# Mutations in an antibody Fv designed against DsrE

The starting design was an antibody Fv modelled against the sulfur reduction protein DsrE from the Asgard group, possibly a single domain of it. All structures and binding effects described here were computed, and none was measured.

Target sequence: MEMERVLIIFRKGPYGHINSLEGIRIAQGLLVLDVEADAVFIDDGVFNLVKDQNPTGIGHHSVMGALEAMHRYDIPIFACKQSMQKRGLTIEDIDPALEVKVISLEELSDLLLQAEATIAL

Starting design: VH: QVHLVQSGAEVKKPGASVKVSCKASGYTNTSRRLHWVRQAPGQRLEWMGWIIPKTAFARYSQKFQDRVTITRDTSASTAYMELSSLRSEDTAVYYCALNLGPRAGVPFDIWGQGTMVTVSS VL: DIVMTQSPDSLAVSLGERATINCKSSQNLFDILDGKNLLAWYQQKPGQPPKLLFYWASTRASGVPDRFSGSGSGTDFTLTISSLQAEDVAVYYCHQAYDRVQTFGGGTKVEIK

Predicted structure:
């Protein structure tokens, strides 16, 4: 395989849906295969990045824990600024530990055009 | 084979800035992370940050994030590290280095020759 | 930050004899995704950049002689030179790439006795 970097596009929120977890597992699996991954969250996908304001002592916050692991493996995490604005989100709503890069539509377009391959979820 | 060639030695006064270049030649994988590491005389190596040249995504050591900027010029196959507000303790050899492969957590197999930066009053 | 502690600081060994370098990390370096300890070893000679010897604790980098071996897991790691040669005189560093902020050991200077 000649593909060296894959962009994974997260469009759906975390509520009642496993697509985000599967996307994160795909990103991690690509690293095992020596393929770099980038993650971009657009549309309702930006809700995956919102801080959990109601943690439980037992609760597995599966999306947040998986995002923390993705960050630990140095997978870049991008968020579409327009998608956040349309949903009333600001940078203060995003978990700062994830070091998310909020990007403009122009930057998003550049990211998409430069991608060797994409996986949209 | 990839080679990293850095700019020449620099002498600076406290308070100034320095910009060190690192040009890649040979096969260049713009998806691999390019790191900056410094070594003060007789001291251990100290990681400063990395950039993914393809996307311009960069991460910095918390120690340096207020003073360091890592950039790139893809048309020239060159990365740059600029360190501002120089102090005498910034006197060091500055290296650029590439990850062994595309994966995070893989160490540096290709290093530039180093650039001596001397800060003296 | 993960603190990397090397011992000894310097080591004098006769030609053809064994040199043993230890590295301890302040945290476990085992990575679940890769199933590997994210610990590397470098050799650095005066005026030269570091040269990669081992990664994932025990995986040999290309071109590294068989007399070198890396071992260990978790928080305790060892670099061994089974039969010291003249060209092995250098400072040796361990390096963790487990954490976002990557750190290096203080170095072990290996000399001929």
């Amino acid at each position: 395989m000649e593909m060296e970097r894959v962009l994974i596009i997260f469009r759906k929120g975390p509520y009642g849906h496993i697509n985000s977890l599967e996307g994160i597992r795909i990103a991690q699996g690509l690293l095992v295969l020596d393929v770099e991954a980038d993650a971009v969250f657009i549309d309702d996908g930006v809700f995956n990045l919102v801080k959990d304001q109601n943690p439980t002592g037992i609760g597995h916050h599966s999306v947040m824990g998986a995002l923390e692991a993705m960050h630990r493996y140095d997978i870049p995490i991008f968020a579409c600024k327009q998608s956040m604005q349309k949903r009333g989100l600001t940078i203060e709503d995003i978990d700062p530990a994830l070091e998310v890069k909020v990007i403009s539509l122009e930057e998003l377009s550049d990211l998409l055009l430069q991608a060797e391959a994409t996986i949209a979820l | 084979q990839v080679h990293l060639v850095q700019s020449g030695a620099e002498v600076k006064k406290p308070g100034a800035s320095v910009k060190v270049s690192c040009k890649a030649s040979g096969y260049t994988n713009t998806s691999r992370r390019l790191h900056w590491v410094r070594q003060a005389p007789g001291q251990r190596l100290e990681w400063m940050g990395w950039i993914i040249p393809k996307t311009a995504f960069a991460r910095y050591s918390q120690k340096f994030q207020d003073r360091v900027t890592i950039t790139r010029d893809t048309s020239a196959s060159t990365a740059y590290m600029e360190l501002s507000s120089l102090r005498s303790e910034d006197t060091a050899v500055y290296y650029c280095a590439l990850n062994l492969g595309p994966r995070a957590g893989v160490p540096f197999d290709i290093w530039g020759q180093g650039t001596m930066v001397t800060v003296s009053s | 930050d993960i603190v990397m502690t090397q011992s000894p600081d310097s080591l004098a060994v006769s030609l053809g004899e064994r040199a043993t370098i230890n590295c301890k990390s302040s945290q476990n370096l085992f990575d679940i995704l890769d199933g590997k300890n994210l610990l590397a070893w470098y050799q650095q000679k005066p005026g030269q950049p570091p040269k990669l010897l081992f990664y994932w604790a025990s995986t040999r980098a290309s071109g590294v002689p068989d007399r070198f071996s890396g071992s260990g897991s978790g928080t305790d790691f060892t670099l061994t030179i089974s039969s010291l040669q003249a060209e092995d005189v250098a400072v040796y560093y361990c390096h963790q790439a487990y954490d976002r902020v990557q750190t290096f050991g203080g170095g072990t200077k290996v000399e001929i006795k």

Residues are numbered sequentially along each chain. Those marked VH or VL belong to the antibody, and all others to the target.

CDR-H2 lay against the target's strands and neighbouring loops, near R5, P76, F78 and K101. VH R33, R59 and R103 formed salt bridges with the acidic residues E36, D74, E99 and D34, while CDR-L1 and CDR-L3 met a helical surface bearing L31, V32, R72 and Y73. Each candidate was made from the best design so far, the incumbent, and compared with it.

## VH R103→S

VH R103, in CDR-H3, formed a salt bridge with D34, lay against L31 and hydrogen-bonded to its backbone, and used its own backbone to bond to E36. With serine there, predicted binding was reduced, and the starting design was retained. The serine could not be placed reliably, so its contacts are uncertain. A short, neutral side chain probably could not replace arginine's reach and charge beside this acidic loop.

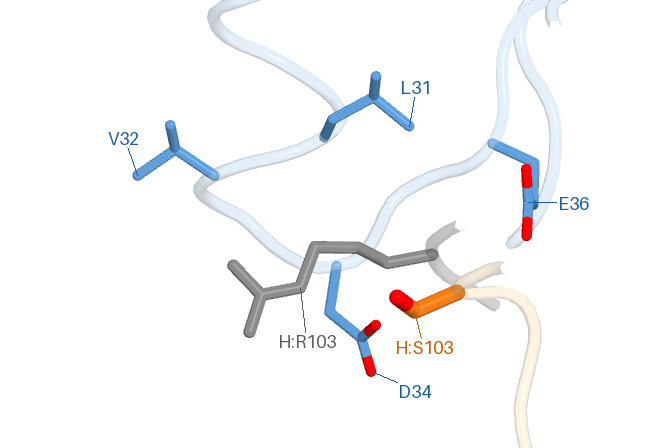
VH R103→S beside target L31, V32, D34 and E36, with the old side chain gray, the new one orange and target residues blue. Throughout, dashed lines are the polar contacts of just the one model drawn; a bond that most other predictions lack is treated as absent in the text.

## VH G105→L

VH G105, also in CDR-H3, had no persistent contact with the target. The leucine candidate was expected to be a stronger binder and became the incumbent. Leucine rested against Y73, and covering that ring with nonpolar surface plausibly explains the gain. It came even though VH R103 lost its salt bridge to D34 and its hydrogen bond to L31.

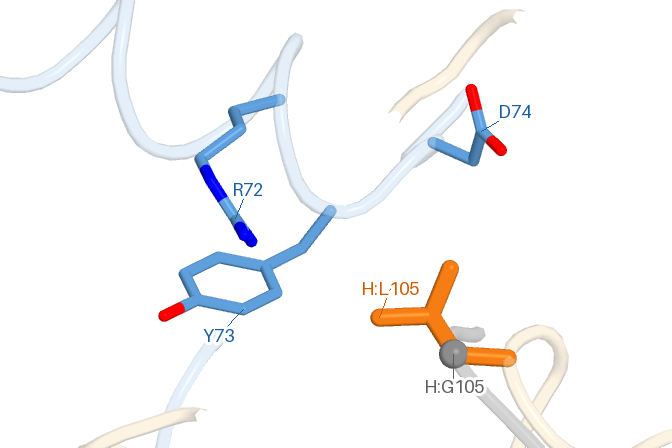
VH G105→L with target R72, Y73 and D74.

## VL Q102→R

VL Q102, in CDR-L3, likewise made no lasting target contact. Arginine improved predicted binding and was carried forward. It made no stable contact in this model either, but VH N29 and VH S31 now met E4, and VH W50 hydrogen-bonded to D74. Positive charge may suit this acidic site, although the contacts offer no direct explanation.

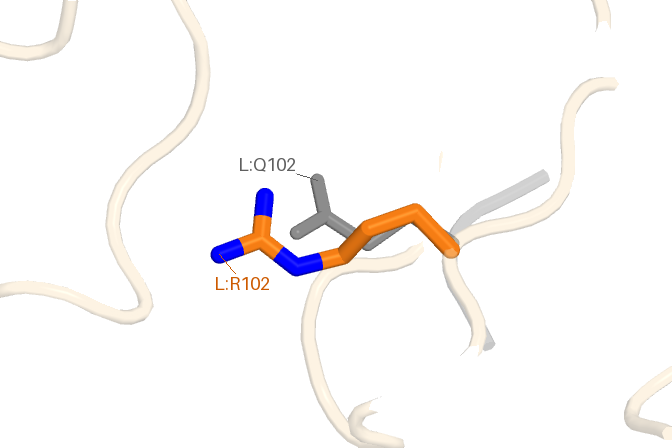
VL Q102→R, with no target residue near enough to be drawn.

## VH T55→H

In the incumbent, VH T55 of CDR-H2 only grazed D38, L111 and Q114. Predicted binding was greatly improved by histidine, and this candidate took over. The imidazole hydrogen-bonded to D38 and fitted against F78 and L111. Nearby, VH I52 gained contact with P76, and VH R59 with H71. Histidine probably suited this spot because it could both satisfy a carboxylate and offer a flat ring to hydrophobic neighbours that threonine hardly reached.

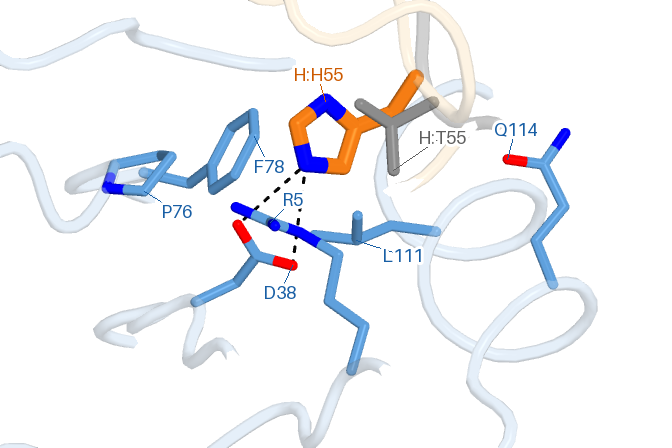
VH T55→H among target R5, D38, P76, F78, L111 and Q114.

## VH P102→G

VH P102, in CDR-H3, had only marginal contact with D34. Glycine left predicted binding essentially unchanged and was not adopted. Its backbone hydrogen-bonded to D34, but any benefit may have been offset by the flexibility that comes with removing a proline.

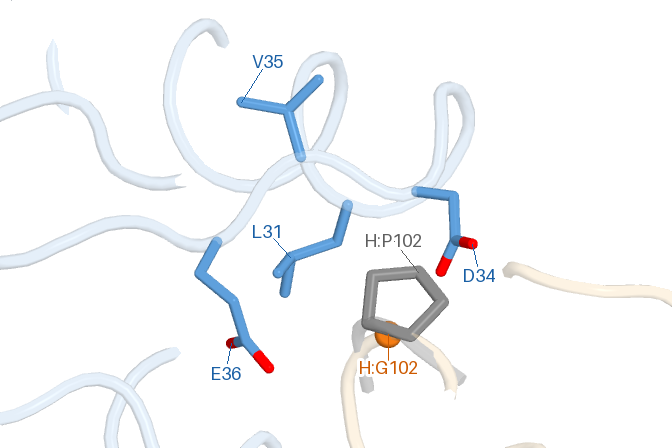
VH P102→G near target L31, D34, V35 and E36.

## VL D31→N

VL D31, in CDR-L1, formed a salt bridge with R72 and both touched and hydrogen-bonded to Y73. The change to asparagine was expected to hurt, so aspartate stayed. Asparagine preserved the interactions with Y73 but lost the salt bridge. Because the side chains are nearly identical in shape, the missing negative charge was the likely cause.

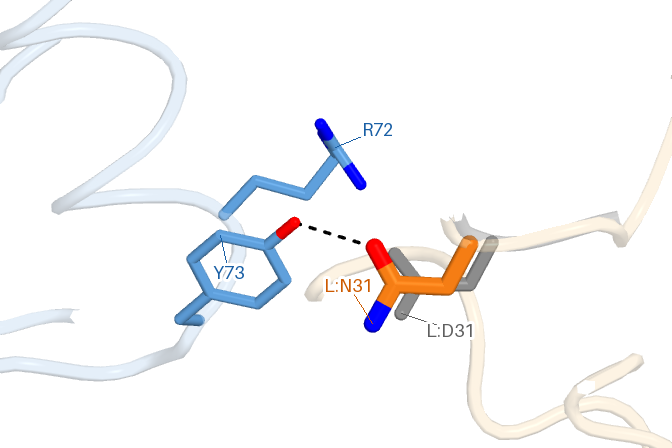
VL D31→N facing target R72 and Y73.

## VH H55→T and VH P102→F

This candidate restored threonine in place of VH H55, which engaged D38, F78 and L111, and put phenylalanine at VH P102, on the fringe of D34. It was expected to be a much weaker binder and was discarded. Threonine merely brushed its neighbours, and the D38 hydrogen bond disappeared, as did the contact of VH I52 with P76. Phenylalanine lay against E4 and D34, its backbone bonding to the latter. Given the earlier single mutation at VH 55, losing histidine probably accounts for much of the decline. The phenylalanine's own effect was not isolated.

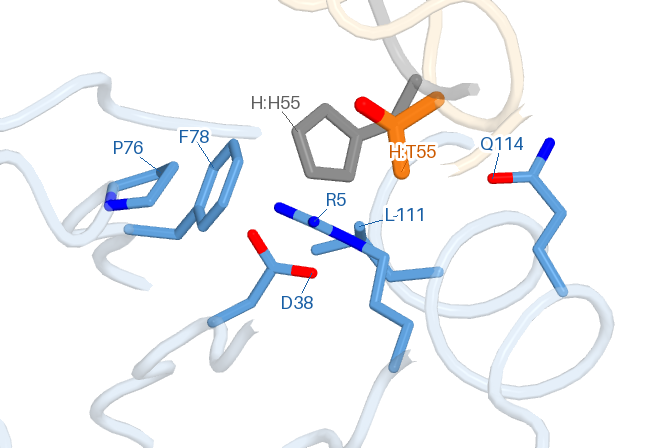
VH H55→T, one mutation of the pair, with target R5, D38, P76, F78, L111 and Q114.

## VH F57→Y

VH F57, in CDR-H2, nestled against P76, F78 and K101. Tyrosine reduced predicted binding, and the incumbent stood. The ring kept those neighbours and added a hydrogen bond to the E99 backbone, while VL R100 lost contact with H71. The new bond may not have repaid the cost of removing water from the hydroxyl, but the contacts do not settle this.

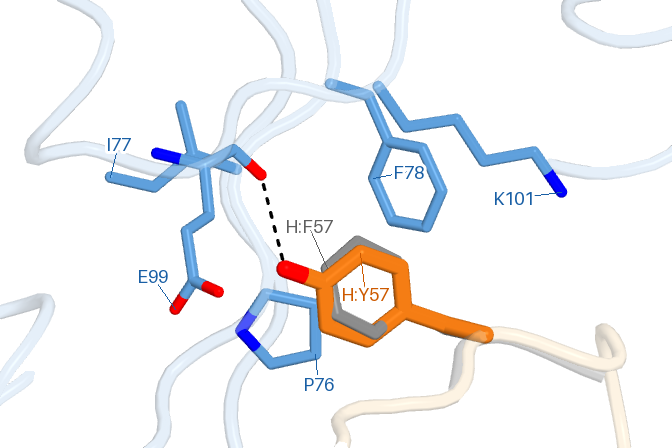
VH F57→Y with target P76, I77, F78, E99 and K101.

## VH L105→Y

VH L105 rested on Y73. With tyrosine in its place, predicted binding was about the same, and leucine was kept. Tyrosine made the same contact, which suggests that the position benefited from bulk against Y73, with no particular preference for an aromatic ring.

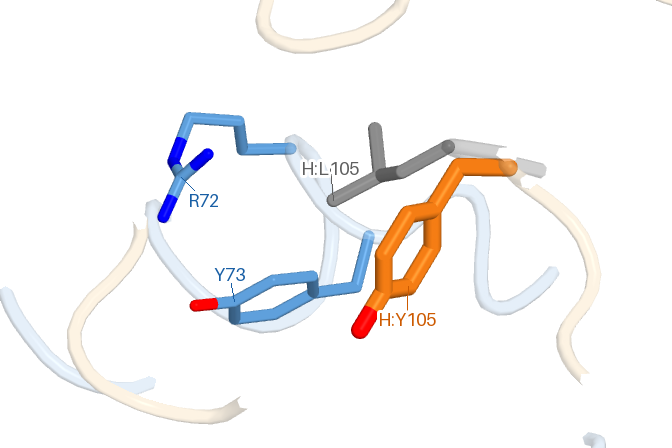
VH L105→Y beside target R72 and Y73.

## VH K54→L and VL D34→I

VH K54, in CDR-H2, formed a salt bridge with E116 and lay along Q114, hydrogen-bonding to its backbone. VL D34, in CDR-L1, had no consistent target contact. Together, the two mutations were expected to help, and the candidate became the incumbent.

Leucine retained only the packing against Q114, and isoleucine lightly touched L31 and Y73. VH R103 left L31, gaining a salt bridge with E4 and a hydrogen bond to the backbone of target D34, while VH R32 lost a salt bridge with E36. Removing a charge near the hydrophobic L31 may have been favorable, as may the rearrangement of VH R103, but neither mutation can be credited alone.

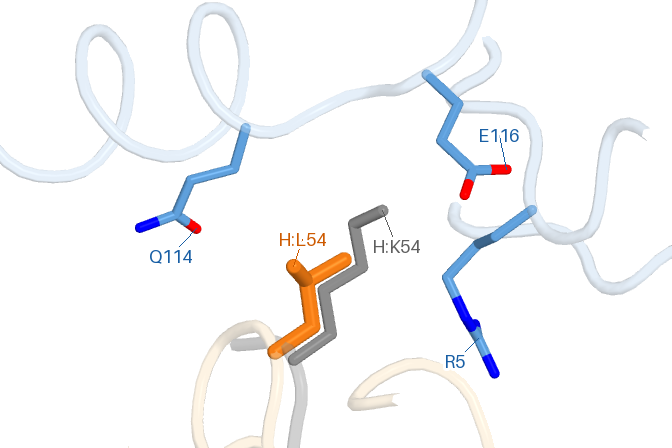
VH K54→L, one mutation of the pair, near target R5, Q114 and E116.

## VH R32→K

VH R32, in CDR-H1, now made only glancing contact with E4. Lysine made no appreciable difference to predicted binding and was not retained. It skimmed E36 instead, and VH R103 lost its newly acquired links to E4 and the D34 backbone. Those particular links therefore seemed dispensable.

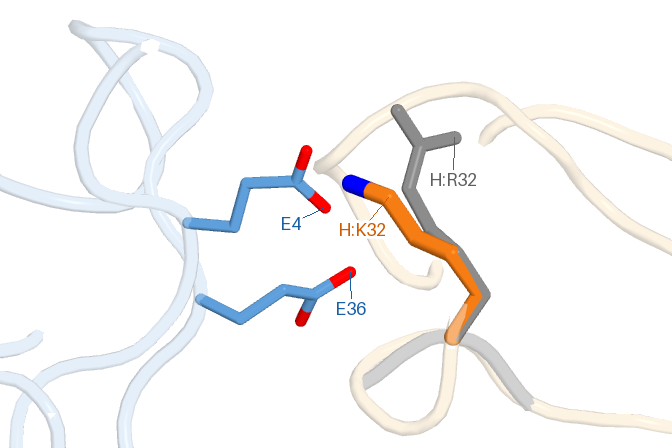
VH R32→K with target E4 and E36.

## VH N29→S

VH N29, in CDR-H1, hydrogen-bonded to E4. The serine candidate was expected to bind about as well, leaving the incumbent in place. Serine made the same bond, so either small polar side chain apparently sufficed.

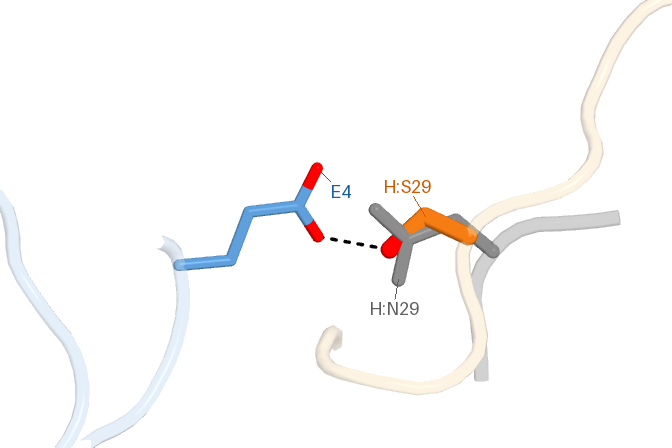
VH N29→S next to target E4.

## VH R33→I and VL I34→W

VH R33, in CDR-H1, formed a salt bridge with E36 and touched D74, bonding to its backbone, but also sat near the positively charged R5. VL I34 lay at the edge of L31 and Y73. Predicted binding was unchanged by the pair, and neither mutation was kept.

Isoleucine still touched D74 but shed both the polar bonds and the likely repulsion, while tryptophan settled more fully against L31 and Y73. Elsewhere, VH R32 gained a salt bridge with target D34, VH H55 lost contact with F78, and VH R59 left H71. These gains and losses may have cancelled.

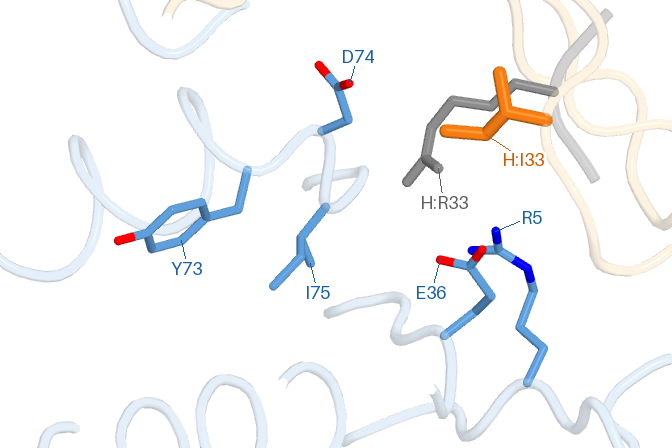
VH R33→I, one mutation of the pair, among target R5, E36, Y73, D74 and I75.

## VH S31→R and VH F57→Y

VH S31, in CDR-H1, touched R5 and bonded to it through its own backbone, while VH F57 lay against P76, F78 and K101. This combination left predicted binding level with the incumbent and was not adopted. Arginine kept the R5 interactions and added a salt bridge with E116, and tyrosine again bonded to the E99 backbone. The salt bridge may have offset the penalty seen earlier for tyrosine, but arginine was never tried alone and the incumbent had since changed.

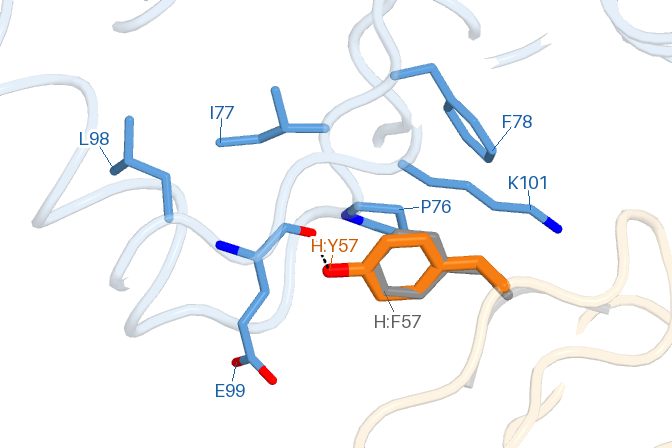
VH F57→Y, one mutation of the pair, with target P76, I77, F78, L98, E99 and K101.

## The resulting design

The best design carried VH K54→L, T55→H and G105→L, together with VL D34→I and Q102→R. Its predicted binding was greatly improved over the start, and its interface was modelled with confidence. In this model, VL R102 formed a salt bridge with D74, a possible reason for its earlier benefit.

Final design: VH: QVHLVQSGAEVKKPGASVKVSCKASGYTNTSRRLHWVRQAPGQRLEWMGWIIPLHAFARYSQKFQDRVTITRDTSASTAYMELSSLRSEDTAVYYCALNLGPRALVPFDIWGQGTMVTVSS VL: DIVMTQSPDSLAVSLGERATINCKSSQNLFDILIGKNLLAWYQQKPGQPPKLLFYWASTRASGVPDRFSGSGSGTDFTLTISSLQAEDVAVYYCHQAYDRVRTFGGGTKVEIK

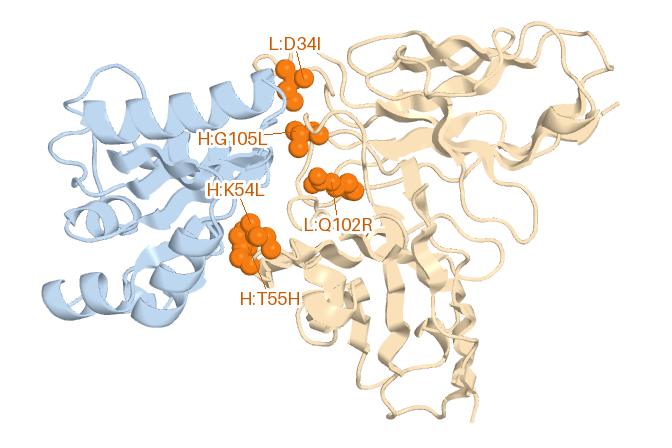
The whole final complex, with the target pale blue, the binder pale orange and side chains that differ from the start as orange spheres.

## What this target wants from a binder

The predictions most clearly favored histidine at VH 55, where it bonded to D38 and lay against F78 and L111. They also favored phenylalanine at VH 57 against P76 and F78, and a bulky side chain at VH 105, either leucine or tyrosine, over Y73. Hydrophobic residues at VH 54 and VL 34 were supported only as a pair.

Charge was favored where it complemented the target: aspartate at VL 31 opposite R72, arginine at VH 103 beside E4 and D34, and arginine at VL 102 near D74. VH R59 also paired with D74 and E99, but was never varied. The mutations tried at VH 29, 32 and 102 individually made little difference.

The predictions argued against returning VH 55 to threonine, shortening VH R103 to serine, neutralizing VL D31 or introducing VH Y57 alone. An added hydrogen bond did not by itself ensure stronger predicted binding.